# Design review: a minibinder against a bacterial DUF2004 domain-containing protein

The starting design was an 81-residue minibinder that sat against its target, a bacterial DUF2004 domain-containing protein, mainly through its second strand and its helix.

Target sequence, possibly a single domain of the protein: MPSYTLPYFGTINSENLEEYYEVDAEVNGKVVQIDLNFEANTLSLENFERVKSFIENIEKFDQNNHAYIQQNFEGEQDGTVKEYVDFHLDELGDDFLAHIGISNSIDKTQQFLNKLYLTRIGLYPDGKYDTSYFAVFDYTVNSELSDQLMVVKTDHQGHLDHLSWES

Starting design: MARKRYPVLITALINKKTGEIRRVGVRLLDDPDDKEIVIVPDNYEVIEFEASSSIPSSGSIKRDKRRLQDMVYPMVMKLLQ

Folding the sequences together gives this model.
């Protein structure tokens, strides 16, 4: 049976895929869940190479995503990132902010944005669930205290599709 | 991997001023620990509906819940925008 080897996941049978695979991987010094989600039970070699190349570049994509988040905040007055940040600053209050290490200073927003870290990457190489994007990156400021995610969705080359606030 | 079926509540927060969807969430109806803390800012409208969705299970309810969100997000966006 033809097989394909991916970083972290090992050898996968490309002619009899499971619907779902997951691993924990170290990305920029943190443990991140990476999962693969397939609609079909086969995948072309070309699409496997896209998955492999994507996984090999996750650290760079994580850096790019932080820039996407910062740019959205700076460029859109009532944009998605601003609303996500405002929710945490206004509705969860000073006790939450203190727990995640944000001091009461003139730039609480920038401190908040600097606390965002990657927890999970979901890959959709064949458009499962009718998705048009290849990857879903989940960011949080504290996975135990907030169920609210800043989500970055990209194509297979890490180019931004859109940002979303999800829970 | 075994599949697991979850009854879910899907919520969307819609900015009343722009009509844009600003948050999409999923809550597991059968999990008593998955309580939604409903803080809806004044300028938002809430749309909610229930569904029953099946996914391959990781053995972790938290991880399964996140992937249910991935399943429903594109459907919500197509339906409402």
């Amino acid at each position: 049976m033809p097989s394909y080897t991916l970083p972290y996941f090992g050898t996968i049978n490309s002619e009899n895929l499971e619907e779902y695979y997951e691993v924990d991987a170290e990305v920029n010094g943190k443990v991140v869940q990476i999962d693969l989600n397939f609609e079909a039970n086969t995948l072309s070699l070309e699409n496997f190479e896209r998955v492999k190349s994507f996984i090999e570049n996750i650290e760079k994509f994580d850096q790019n995503n932080h820039a996407y988040i910062q740019q959205n905040f700076e460029g859109e007055q009532d944009g998605t990132v601003k609303e996500y940040v405002d929710f945490h600053l206004d509705e969860l209050g000073d006790d939450f902010l203190a727990h995640i290490g944000i001091s009461n200073s003139i730039d609480k927003t920038q401190q908040f944005l600097n606390k965002l870290y990657l927890t999970r990457i979901g890959l959709y190489p064949d458009g499962k669930y009718d998705t048009s994007y290849f990857a879903v990156f989940d960011y949080t400021v504290n996975s135990e205290l907030s169920d609210q995610l800043m989500v970055v969705k990209t194509d297979h080359q890490g180019h931004l599709d859109h940002l979303s606030w999800e829970s | 991997m075994a599949r697991k079926r979850y009854p879910v509540l899907i919520t969307a927060l819609i900015n009343k001023k722009t009509g844009e969807i600003r948050r999409v969430g999923v809550r597991l109806l059968d999990d008593p620990d998955d309580k939604e803390i409903v803080i809806v800012p004044d300028n938002y409208e809430v749309i909610e509906f229930e569904a029953s969705s099946s996914i391959p299970s990781s053995g972790s309810i938290k991880r399964d819940k996140r992937r249910l969100q991935d399943m429903v997000y594109p459907m919500v966006m197509k339906l409402l925008q």

On the binder's strand, V24 formed backbone hydrogen bonds with target W165 and S167, while R22 reached target D78, T80 and E83. The helix lay across the target's sheet, presenting R63, R66, R67 and D70 to a mix of charged and aromatic side chains.

All structures here were computed rather than measured, as was every verdict on binding. Each step edited the incumbent, the best design up to that point.

## 1. R63→A

R63, on the binder's helix, formed salt bridges with target E22 and D24 and a hydrogen bond with target Q33. Cutting it back to alanine was predicted to be harmless but no gain, so the starting design stayed. A63 only grazed target Y20, E22 and Q33, suggesting that the arginine's polar contacts had little net value.

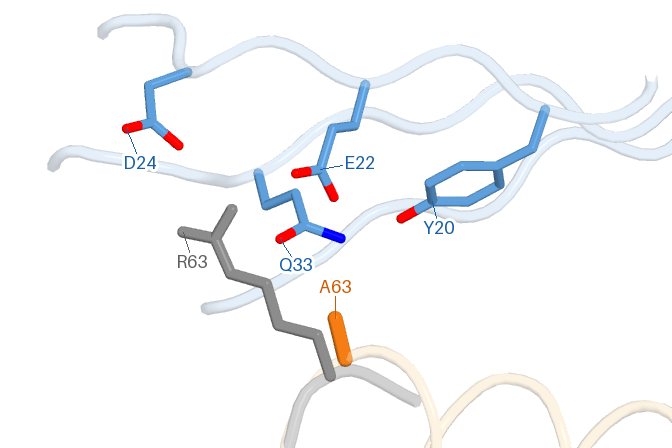
R63→A near target Y20, E22, D24 and Q33, with the old side chain gray, the new one orange and target residues blue. Each close-up shows one of several predicted models, with close polar atoms joined by dashes; only those that persist from model to model count as bonds in the text.

## 2. P56→K + D70→R

P56, on the binder's third strand, rested against target E19 and Y20. Binder D70 formed a salt bridge with target R120 and a hydrogen bond with target Y124, close to the like charge of target E166. The pair scored about level with the incumbent and was not kept.

K56 paired with target E18, and R70 with target D35 and D138, although it lay near the positive R120. Hydrogen bonds from binder R67 to target Y20 and from binder Q69 to target E166 disappeared. The new salt bridges may have offset the losses, but neither edit was tested alone.

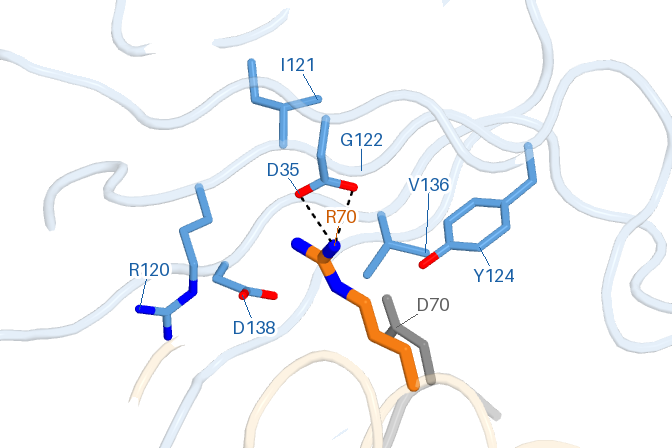
D70→R among target D35, R120, Y124, V136 and D138.

## 3. D70→M

This step replaced binder D70, the partner of target R120 and Y124, with uncharged methionine. The edit was predicted to diminish binding and was dropped.

M70 lay against target Y124, Y129 and V136. Polar contacts shifted elsewhere: binder R67 gained a salt bridge with target E22, for example, while binder V24 lost its backbone bond to target S167. Nonpolar packing probably could not replace a well-placed charge pair, which both aspartate and arginine had supplied.

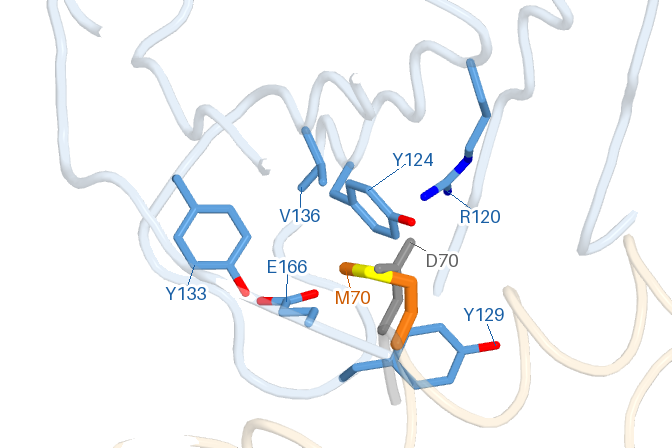
D70→M with target R120, Y124, Y129 and V136.

## 4. M1→I

The binder's first residue, M1, leaned on target Y20. With isoleucine there, predicted binding was essentially unchanged, and the incumbent stood. I1 touched the same ring, so either hydrophobic side chain seemed adequate.

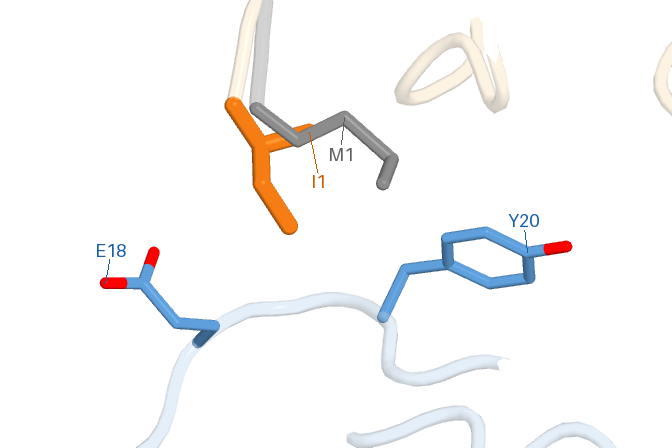
M1→I beside target E18 and Y20.

## 5. R67→Q

Binder R67 lay against target Y20 and hydrogen-bonded to it. The change to glutamine, shorter and neutral, was predicted to boost binding, and this design became the incumbent.

Q67 still touched Y20, without the hydrogen bond. Neighboring binder R66 gained a hydrogen bond to target T119 and no longer held its charge close to target R120, though it lost contact with target L149 and E166. Less crowding of positive charge near R120 was a plausible reason for the gain.

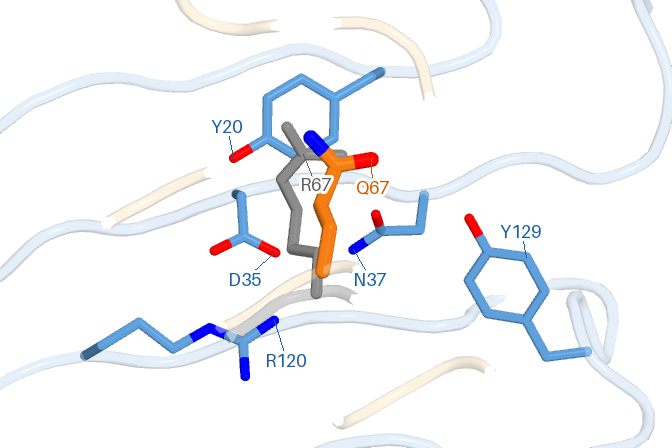
R67→Q with target Y20, D35, N37, R120 and Y129.

## 6. R66→K + D70→E

Both edits preserved charge while altering reach. Binder R66 contacted target T119 and R120 and formed a salt bridge with target D138; binder D70 held target R120 and Y124. The modelled interface deteriorated, and neither edit was retained.

K66 kept only the contact with R120. E70 lost the aspartate's bonds, instead hydrogen-bonding to target Y133 and pairing with target K153. Geometry apparently mattered as well as charge, since neither position now had a salt bridge to target R120 or D138. The cost could not be assigned to either edit alone.

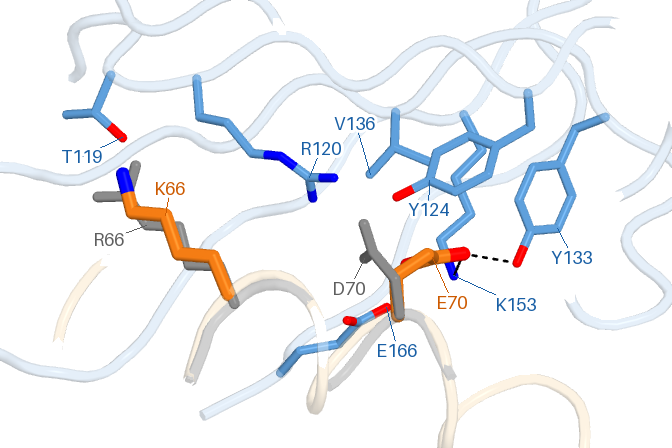
R66→K + D70→E among target T119, R120, Y124, Y133 and K153.

## 7. R63→K

Lysine replaced the binder arginine that engaged target E22, D24 and Q33. The swap was computed to be neutral, leaving the incumbent in place. K63 held on to E22 and Q33 but not D24, and the indifference to that loss agreed with the alanine result.

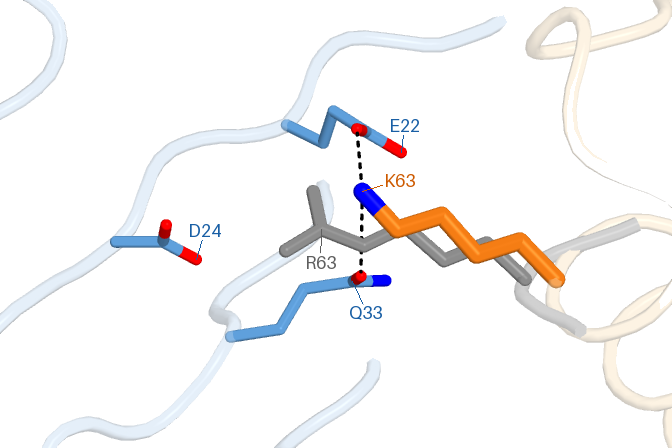
R63→K facing target E22, D24 and Q33.

## 8. M71→K

M71, on the binder's helix, rested on target Y129. A lysine there scored neither clearly above nor below the incumbent and was set aside. K71 also lay against the ring, its long carbon chain presumably standing in for methionine.

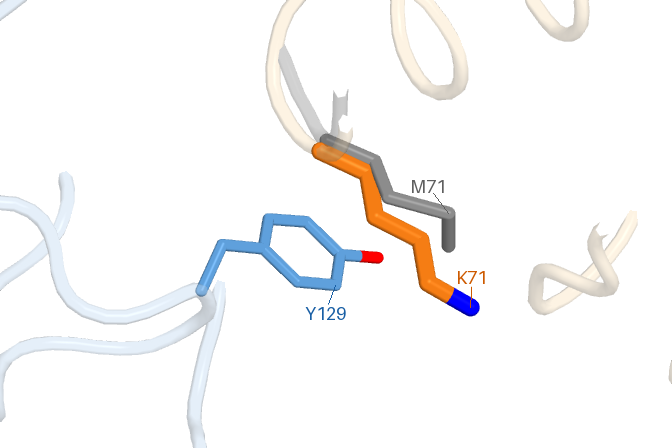
M71→K next to target Y129.

## 9. I39→V

In the incumbent, binder loop residue I39 only brushed target F87 and E91. Shortening it to valine made no appreciable difference to predicted binding, and isoleucine stayed. V39 settled against E91, while binder R66 returned to its starting contacts. That reversal carried no evident penalty, which weakened the case for R66's rearrangement as the source of the gain in step 5.

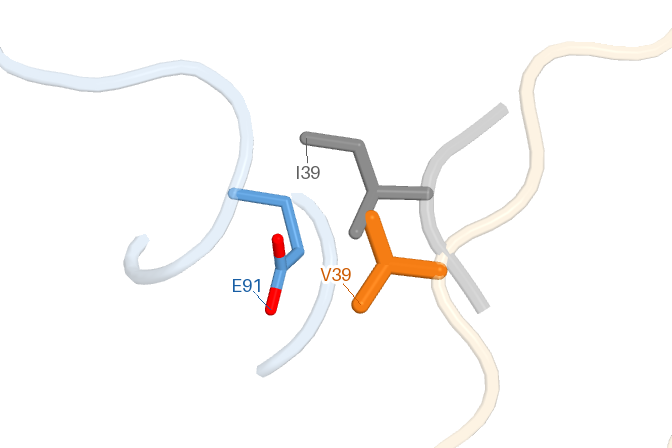
I39→V near target E91.

## 10. E36→L + R63→H

Binder loop residue E36 hydrogen-bonded to target Q148 but sat near the like charge of target D147. Binder R63 still engaged target E22, D24 and Q33. Together the edits were computed to be neutral, and they were not adopted.

L36 made only glancing contact, H63 hydrogen-bonded to target E22 and Q33, and binder Q67 gained a hydrogen bond to target Y129. At position 36, losing a repulsion and a hydrogen bond together may have been an even trade.

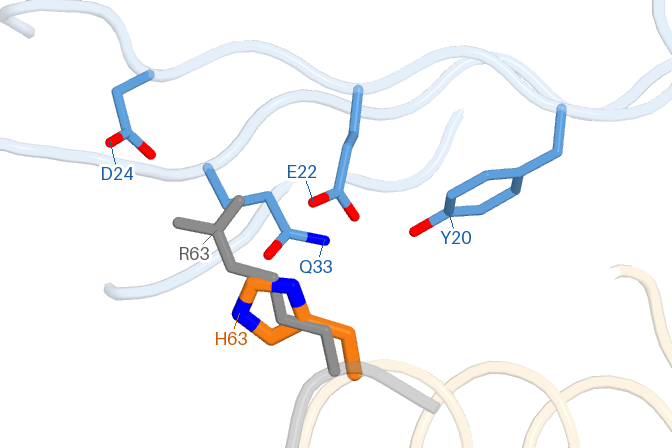
R63→H with target Y20, E22, D24 and Q33.

## 11. E36→L + V38→S

Leucine again replaced binder E36 beside target D147 and Q148, now with serine in place of binder V38, which had no stable target contact. The variant roughly tied with the incumbent, which was retained. Neither new residue engaged the target consistently, so both positions appeared peripheral.

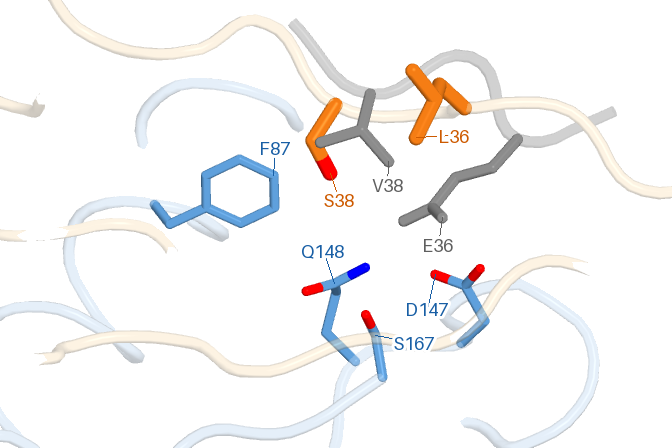
E36→L + V38→S with target F87, D147, Q148 and S167.

## 12. S58→N

Binder loop residue S58 skimmed target Y20 and E22. Asparagine was predicted to be neither helpful nor harmful and was not carried forward. N58 made little contact beyond a light touch on E22. Binder R63 exchanged its salt bridges for a hydrogen bond and packing with target Y20, further suggesting that those bridges were dispensable.

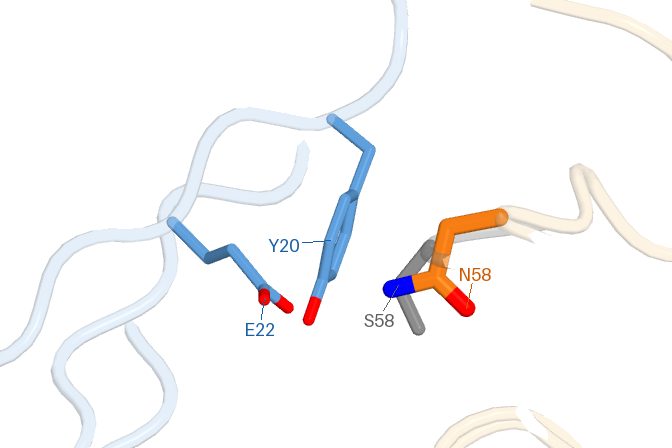
S58→N near target Y20 and E22.

## 13. Q69→K + Y73→Q

On the binder's helix, Q69 hydrogen-bonded to target E166, while Y73 lay over target K153, H162, S164 and E166 and hydrogen-bonded to H162. Predicted binding held steady with both replaced, and the incumbent remained.

K69 formed salt bridges with target D138 and E166, albeit near the positive charge of target R120. Q73 hydrogen-bonded to target K153 and S164. These polar contacts may have compensated for the lost aromatic packing.

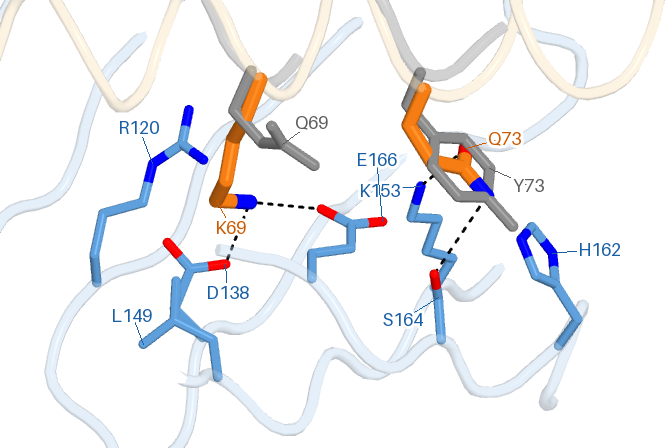
Q69→K + Y73→Q among target R120, D138, K153, H162, S164 and E166.

## 14. P41→K + V72→A

Binder loop residue P41 sat against target E91, whereas V72, on the binder's helix, had no lasting contact with the target. The double edit scored above the incumbent and replaced it, with Q67 carried along.

Neither K41 nor A72 engaged the target steadily. Elsewhere, binder I37 and I39 now pressed against target F87, and binder R23 gained a hydrogen bond to target S167, while binder Y73 lost its packing with target S164 and E166. Removing the proline may have let the loop settle, or the smaller alanine may have shifted the helix. Any such effect was indirect, and neither edit could be credited alone.

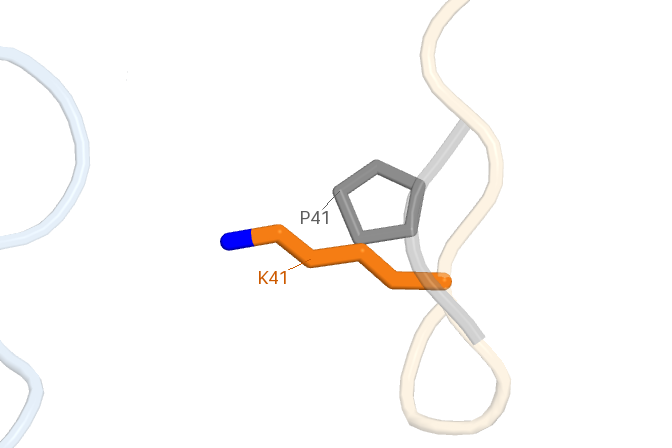
P41→K, with the old binder laid onto the new pose and no target residue close enough to be drawn.

## 15. R63→K + M71→K

This step combined lysines previously tried singly, replacing binder R63 at target E22, D24 and Q33, and binder M71 at target Y129. The combination was predicted to be harmless but did not displace the incumbent. K63 kept a salt bridge with E22 and contact with Q33, and K71 stayed on Y129. Both sites seemed as tolerant together as apart.

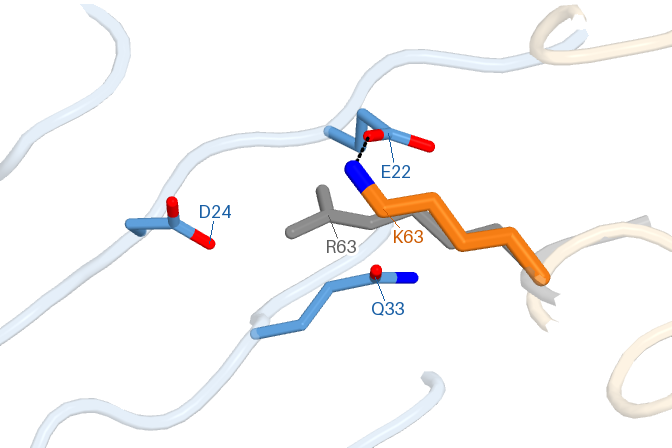
R63→K beside target E22, D24 and Q33.

## 16. R23→H + R63→K

R23, on the binder's second strand, hydrogen-bonded to target Q148 and S167 and lay against target W165. Binder R63 had its usual partners, target E22, D24 and Q33. The edited design scored about the same as the incumbent and was not kept.

H23 reproduced the arginine's contacts and also touched target E166, while K63 again paired with E22. Position 23 probably relied on hydrogen bonding and packing more than on a full positive charge.

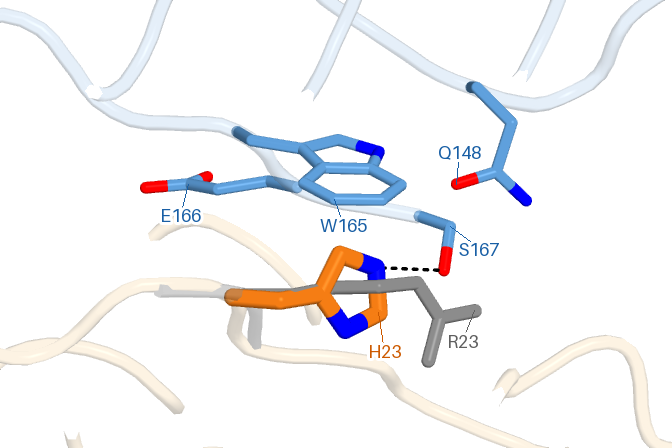
R23→H with target Q148, W165, E166 and S167.

## The resulting design

The best design overall came from step 14 and carried P41→K + R67→Q + V72→A. It scored above the starting design, and its interface was predicted with confidence.

Final design: MARKRYPVLITALINKKTGEIRRVGVRLLDDPDDKEIVIVKDNYEVIEFEASSSIPSSGSIKRDKRQLQDMAYPMVMKLLQ

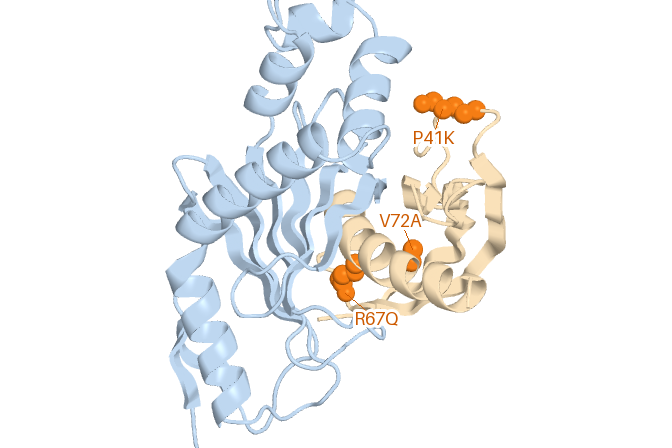
The whole final complex, with the target pale blue, the binder pale orange and the side chains from P41→K + R67→Q + V72→A as orange spheres.

## What the predictions favored

The favored binder paired a strand with the target's sheet, using the backbone of V24 and V26 to reach target W165 and S167. Beside it, binder R22 and Y44 bonded to target E83, and hydrophobic I37 and I39 covered target F87. Most of these contacts were not tested directly. The F87 packing arrived with binder K41 and A72, so the predictions supported keeping that pair together.

On the binder's helix, the predictions favored neutral glutamine over arginine at 67, next to target Y20. They also supported keeping R66 against target D138 and D70 against target R120 and Y124. Arginine at 70 was tolerated alongside P56→K, where it found acidic partners of its own.

Other binder positions were permissive but offered no predicted gain. Position 63 accepted alanine, lysine or histidine despite the arginine's salt bridges, 71 accepted lysine against target Y129, and 23 and 73 accepted other hydrogen-bonding side chains within paired edits. The changes to avoid, both computed to be unfavorable, lay at the charged patch around target R120: methionine at binder position 70, and the seemingly conservative R66→K + D70→E.